# Reshaping a nanobody against a cytochrome c biogenesis protein

An arginine near the end of a helix marks this site on a betaproteobacterial cytochrome c biogenesis protein. The starting nanobody, a single antibody domain, meets its side chain with tryptophans and its backbone with a tyrosine. All structures and binding outcomes here come from computation, and none has been measured.

Target: MLIVYTTVGDEAAAKRLAETVIRAQLAACAQISRIESLYLWAGDMQQTPEWRIAFKTTEACYDAITTVLKADHPYELPQIIAVPVCAAHPEYALWVDSKSIAPTKQGAAHRA

Starting nanobody: EVQLVESGGGLVQAGGSLRLSCVASGIKFSPKVGAWYRQPPGNERDWVATIIGDLTNYADSVKGRFTVSRDNAKNTLYLQMNSLEPEDTATYYCWDPKAFIWGQGTLVTVSS

This is the structural model for those sequences.
Amino acid sequence: MLIVYTTVGDEAAAKRLAETVIRAQLAACAQISRIESLYLWAGDMQQTPEWRIAFKTTEACYDAITTVLKADHPYELPQIIAVPVCAAHPEYALWVDSKSIAPTKQGAAHRA
Amino acid sequence: EVQLVESGGGLVQAGGSLRLSCVASGIKFSPKVGAWYRQPPGNERDWVATIIGDLTNYADSVKGRFTVSRDNAKNTLYLQMNSLEPEDTATYYCWDPKAFIWGQGTLVTVSS
């Protein structure tokens, strides 16, 4: 089980990316939270409001999720990171697995 | 104005084939991500297929019989349906991450 994070600068974009991944059957759920990001830029401390999305998914879906997130991400260098889940309630983990369906290359899926 | 228009449905005998089309107007369509859903009579809308660039995934009930594809030059999403069965009878809907509405759908009726 894997948690994939990404961050965007506006709430509408967060909701669109979240819905895209869920409707593509790549994650069981997407949790959106408002965050403050602090970082140095050109020597100055920045404090920037952002929206973080946490996808509950599987290792097999990571590359496909990355492809979906990169398609229209507003950042040139988007944050897309994954954290392994070391322990999870068994029924929750089964639910995440059942909702996270890894795609394959189209030719492979249609070979008889 | 944003519209999704599904077409290509109809009445077909079991074992037959149909190709569904979906065209978006009034919005920039995602060039990589699309999905098909279907709603059998009296039932909920169910996921059928997803395309993500060169990657595809299918519901178990249609795997090997249905093929999702995209023509970027026409900005059109397709669903090729082969070896149709009466259980495939449903209204078929396309989905695109840039459109937050459903179209009217296209009815497919498979007779025995």

Numbering is sequential along each chain and follows no antibody scheme. The target offers the helix carrying that arginine, R23; a short loop at Q25 and L26; a second helical stretch from D63 to D72; and a loop from I101 to Q106. Each trial mutates the binder and is compared with the parent sequence, the best design so far.

## Trial 1: T50I

The binder's T50, in CDR2, rests against target A24. Is T50I predicted to be beneficial, detrimental or neutral?

Neutral, so the parent sequence stays. Isoleucine keeps A24 and reaches target Q25, while binder K32 picks up target T67. A similarly branched side chain apparently fits without offering much more.

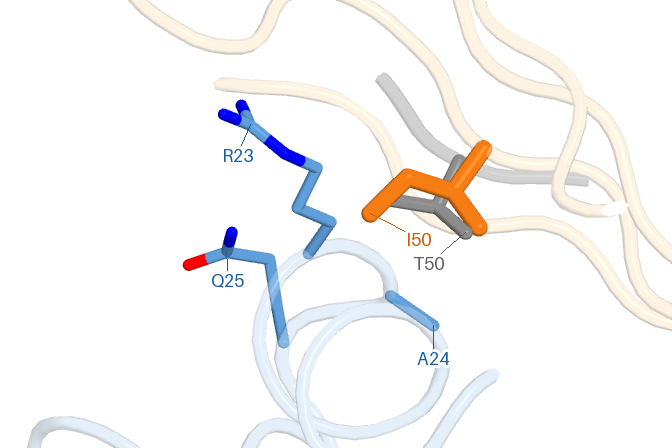
T50I beside target R23, A24 and Q25, with the old side chain gray, the new one orange and target residues blue. Only one of the repeated predictions is pictured each time, with dashes for its possible hydrogen bonds; a bond that most other predictions lack is treated as absent in the text.

## Trial 2: F100M

F100, in CDR3, lies against target R16 and E19. Which way does predicted affinity move with F100M?

It stays about level, and phenylalanine remains. Methionine touches the same residues, plausibly because either hydrophobic group can cover the carbon stems of these charged side chains.

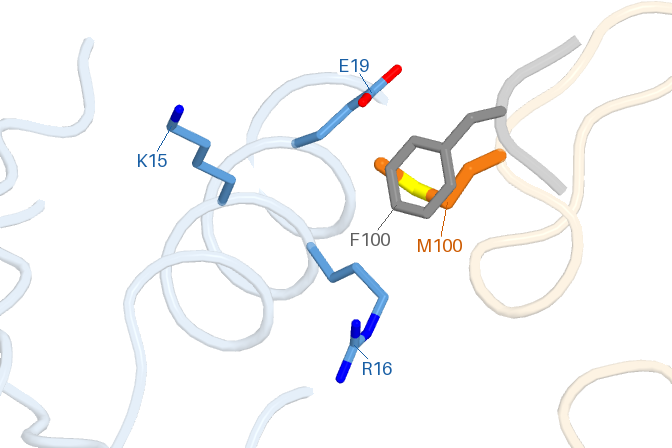
F100M near target K15, R16 and E19.

## Trial 3: N57R and Y58I

In CDR2, N57 hydrogen-bonds to the backbone of target I101 and A102 and contacts I101 and P103. Y58 only grazes target Q106 and H110. Would you expect N57R with Y58I to make a better or a worse binder?

A far worse one, by prediction, and the pair is dropped. The binder cannot be placed reliably, so no new contacts can be read. Replacing a compact, backbone-bonding amide with long, charged arginine is a likely cause, though neither mutation is tested alone.

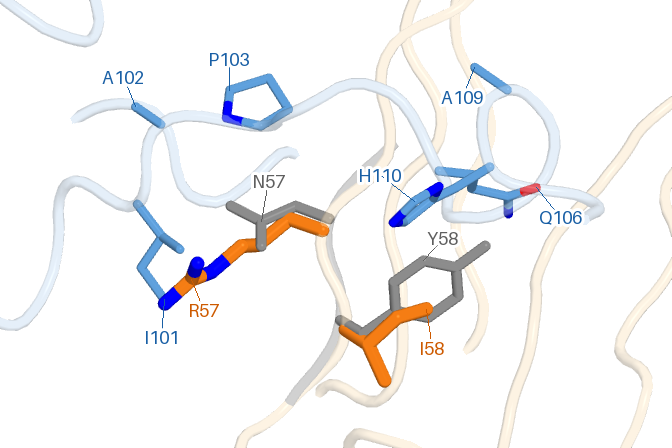
N57R and Y58I with target I101, A102, P103 and Q106.

## Trial 4: V33W

V33, in CDR1, touches target V68. Does V33W reduce predicted affinity?

Yes, it seems to, so valine stays. Tryptophan keeps V68 and adds target A24, but its large ring may crowd the space between the helices. Extra contact need not mean a better fit.

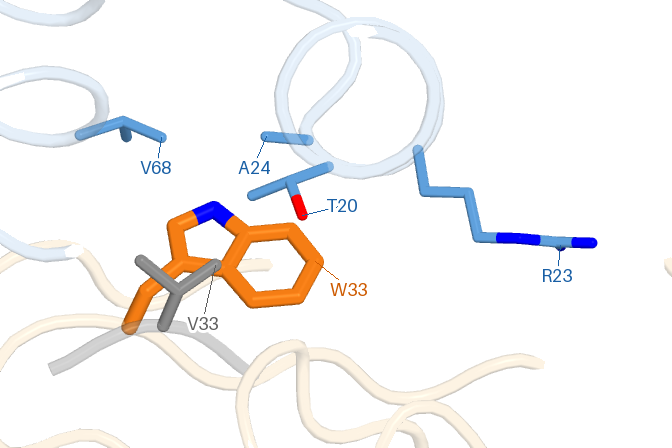
V33W among target T20, R23, A24 and V68.

## Trial 5: G34T and A99S

Neither G34 in CDR1 nor A99 in CDR3 makes lasting contact with the target. Which label suits G34T with A99S: beneficial, detrimental or neutral?

Detrimental, the prediction says, and both are set aside. The new residues also stay clear of the target, so contacts do not explain the loss. Threonine might strain the binder where glycine fitted.

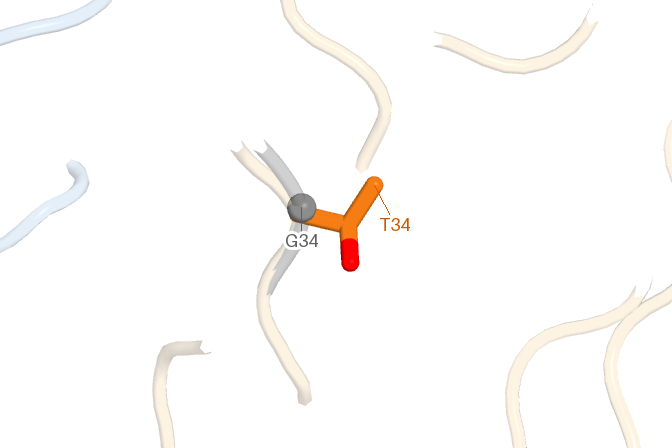
G34T, with no target residue close enough to draw.

## Trial 6: P97S

P97, in CDR3, sits against target T20. In which direction does P97S move computed affinity?

Upward, and P97S enters the parent sequence. Serine keeps T20; binder V33 now meets T20 too, and binder D54 gains target K105, although binder I52 loses target T67. Removing proline's rigid ring may let the binder settle better against the helix.

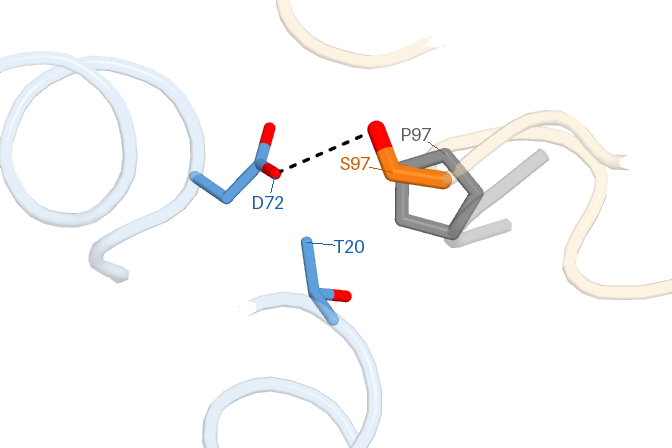
P97S near target T20 and D72.

## Trial 7: S30F and L55I

S30, in CDR1, has no stable target contact, while L55, in CDR2, lies along target P103, T104 and K105. Do S30F and L55I give a better or a worse binder?

A worse one, as modelled, so neither is kept. F30 finds no partner, I55 retains only P103, and binder I52 trades target L26 for T67. Isoleucine's earlier branching may cover the loop poorly, although S30F could share the blame.

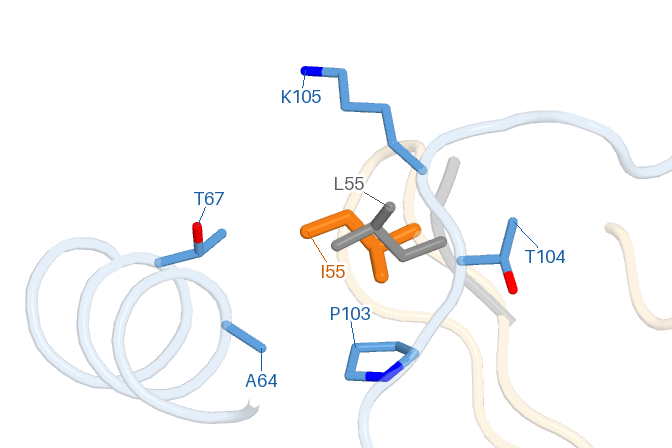
L55I beside target P103, T104 and K105.

## Trial 8: F100M

With S97 in the parent sequence, F100 still contacts target R16 and E19. Does F100M lower predicted affinity in this setting?

Yes, it appears to, and phenylalanine stays. Methionine keeps both partners, so the contacts leave the difference from trial 2 unexplained. Perhaps a rigid ring matters more once nearby proline is gone.

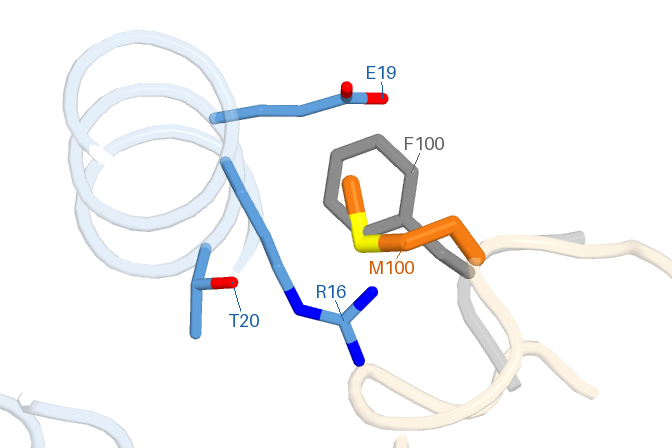
F100M near target R16, E19 and T20.

## Trial 9: D54E and Y58D

In CDR2, D54 touches target K105, and Y58 now hydrogen-bonds to target Q106. Are D54E and Y58D together beneficial, detrimental or neutral?

Neutral in the prediction, leaving the parent sequence unchanged. E54 merely brushes target T104 through Q106, and D58 brushes target I101. Binder I52 exchanges target V68 for P103, and the binder's own T67 gains target Q106. These shifts may offset the lost interactions.

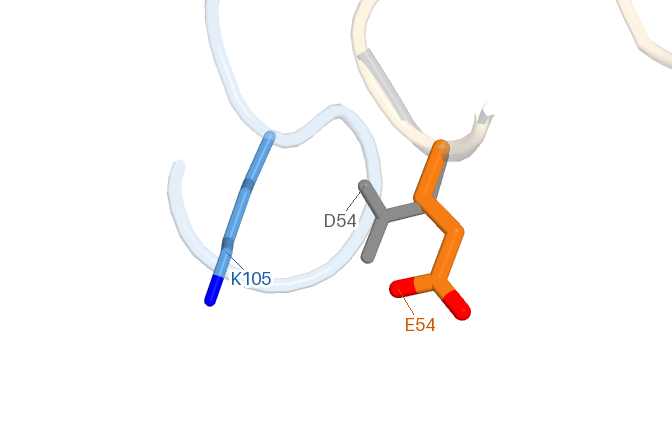
D54E beside target K105.

## Trial 10: L55W

L55 covers target P103, T104 and K105. Where does expected affinity go with L55W?

Essentially nowhere, so leucine remains. Tryptophan holds those contacts and stretches to target D63 and A64 on the second helix. There appears to be room for the ring, though the wider reach brings no clear gain.

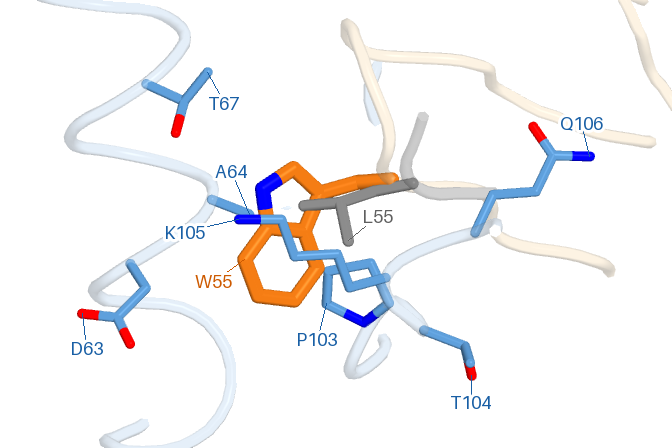
L55W with target D63, A64, P103, T104 and K105.

## Trial 11: K32L and S97A

K32, in CDR1, touches target A71, and S97 touches target T20. Do K32L and S97A make the binder better or worse?

Neither; it is predicted to be comparable, and the pair is not adopted. L32 contacts target T67 and V68 instead, A97 only skims target R16, T20 and D72, and binder D54 loses target K105. New hydrophobic contact may be balancing looser contact elsewhere.

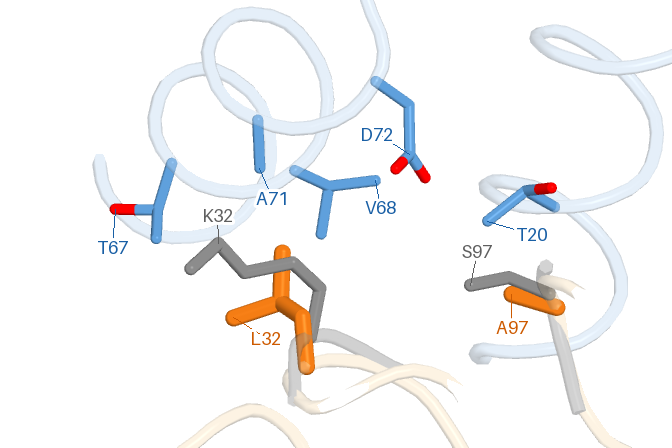
K32L and S97A with target T20, T67, V68 and A71.

## Trial 12: T50L and D54K

T50 rests on target A24, and D54 on target K105. Do T50L and D54K reduce predicted affinity?

Yes, sharply, and both are discarded. L50 reaches target Q25 as well as A24, while binder Y37 loses its hydrogen bond to Q25. K54 has a backbone hydrogen bond with target Q106 but leaves K105. Repulsion between the lysines could contribute, as could leucine disturbing Q25 where isoleucine was tolerated.

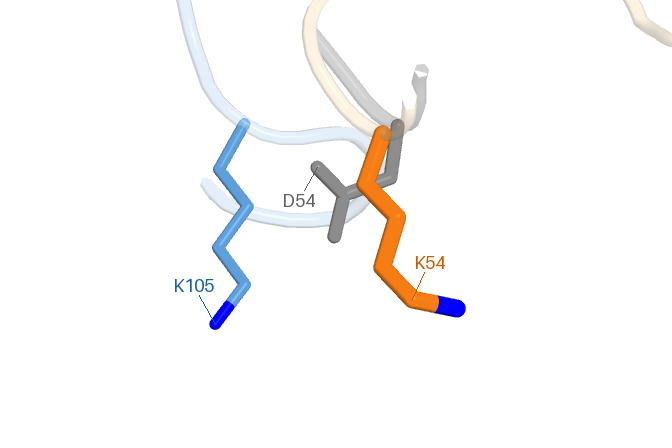
D54K beside target K105.

## Trial 13: V33T and L55S

V33 now contacts target T20, A24 and V68, while L55 spans target P103 through K105. How would you class V33T with L55S: beneficial, detrimental or neutral?

Detrimental to predicted binding, so neither carries forward. T33 scarcely reaches T20 and V68, and S55 retains only P103. Binder D54 loses K105, though binder I52 gains target T67. Both mutations replace hydrophobic groups with polar ones, probably weakening the packing.

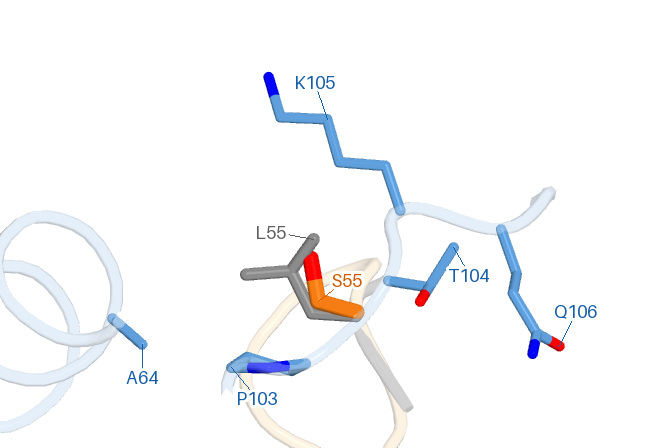
L55S near target P103, T104 and K105.

## Trial 14: K32I and L55W

K32 meets target A71, and L55 meets target P103 through K105. Which way do K32I and L55W shift modelled affinity?

Upward, and both join the parent sequence. I32 covers target T67, V68 and A71, W55 again adds target D63 and A64, and binder I52 swaps target V68 for A24. Since L55W alone was neutral, isoleucine's hydrophobic fit along the second helix probably matters, either by itself or together with tryptophan.

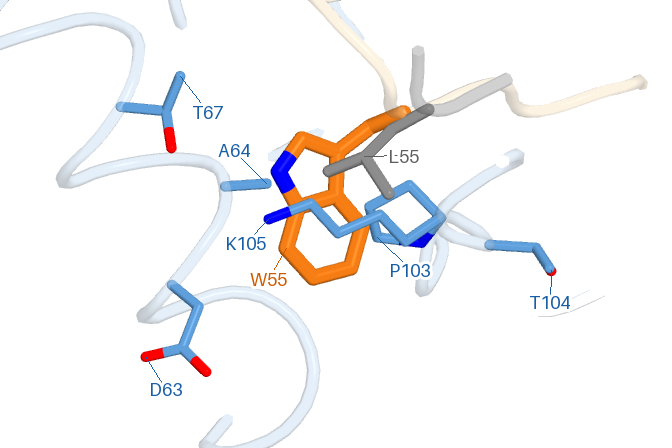
L55W with target D63, A64, T67 and P103 through K105.

## Trial 15: W95F and S97E

In CDR3, W95 lies against target T20 and R23, while S97 now only grazes target R16, T20 and D72. Is the binder better or worse with W95F and S97E?

Much worse, by prediction, and both are rejected. F95 keeps only R23, while E97 contacts T20 and R23. Binder I52 gains target T67, but binder I32, V33 and Y37 lose target V68, A24 and the Q25 hydrogen bond, respectively. A smaller ring beside a longer, charged neighbor may unseat the interface.

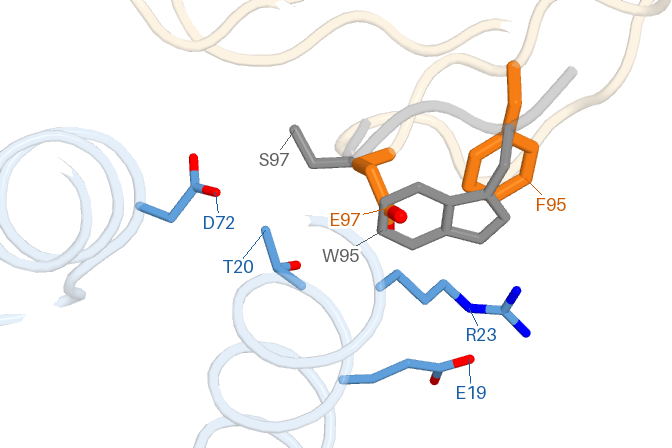
W95F and S97E near target E19, T20, R23 and D72.

## Trial 16: I52T and A99S

I52, in CDR2, contacts target A24 and L26; A99 has no consistent target partner. Do I52T and A99S weaken predicted binding?

No, it seems to strengthen, and both enter the parent sequence. T52 touches its surroundings only lightly, and S99 stays off the target. Binder N57 gains a hydrogen bond to the backbone of target A24, W95 gains target E19 and S97 firms up against target T20, while V33 loses target V68. A smaller residue at 52 may allow closer seating, but its effect cannot be separated from that of A99S.

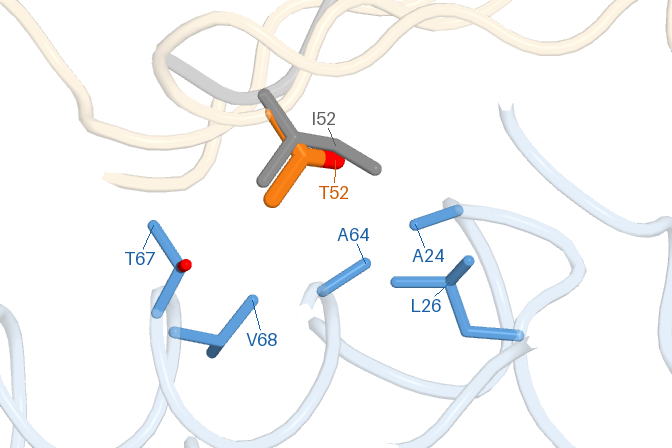
I52T among target A24, L26, A64, T67 and V68.

## Trial 17: T50Y and T52W

T50 contacts target A24, while T52 skims target A24, L26, A64, T67 and V68. Are T50Y and T52W beneficial, detrimental or neutral?

Strongly detrimental in the prediction, so the threonines stay. No dependable binding arrangement emerges, suggesting that there is too little room for both large rings.

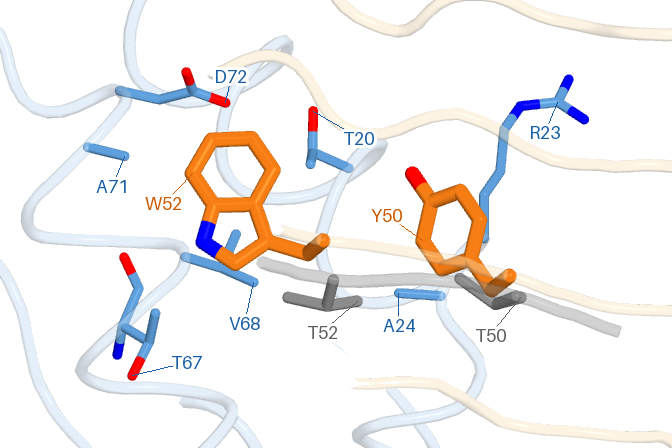
T50Y and T52W with target R23, A24, T67 and V68.

## The resulting design

The best design overall comes from trial 16 and carries K32I, I52T, L55W, P97S and A99S. It is predicted to bind far better than the start, with a confidently modelled interface.

Final nanobody: EVQLVESGGGLVQAGGSLRLSCVASGIKFSPIVGAWYRQPPGNERDWVATITGDWTNYADSVKGRFTVSRDNAKNTLYLQMNSLEPEDTATYYCWDSKSFIWGQGTLVTVSS

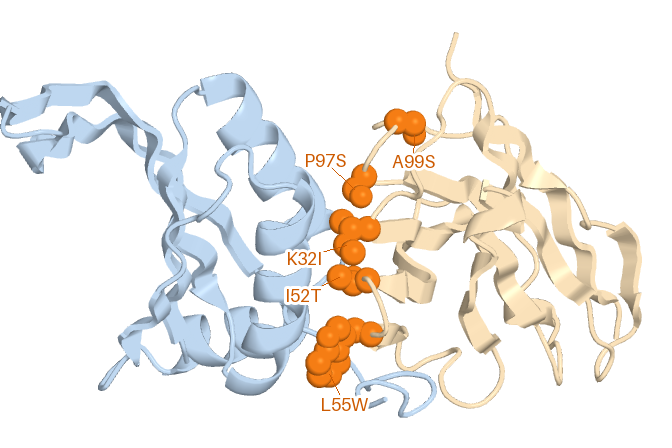
The final complex, with the target pale blue, the binder pale orange and the changed side chains as orange spheres.

## What this target wants

Along the target's R16 to A24 helix, the predictions favor aromatic cover from binder W95, F100 and W102, with small serine at 97. Binder Y37 hydrogen-bonds to the target's R23 backbone and to Q25, while binder W47 meets target Q25 and I101.

Near target A24, the favored binder residues are compact: valine at 33 and threonine at 50 and 52. The second helix suits hydrophobic isoleucine at binder position 32, paired with tryptophan at 55 bridging to the target's P103 through K105. Binder D54, T56 and N57 hold that loop through hydrogen bonds to its backbone.

The predictions argue against tryptophan at binder position 33, paired aromatics at 50 and 52, and methionine at 100 alongside S97. With less certainty, because these were tested in pairs, they also discourage positive charge at 54 or 57, serine or isoleucine at 55, and a smaller ring at 95 beside glutamate at 97.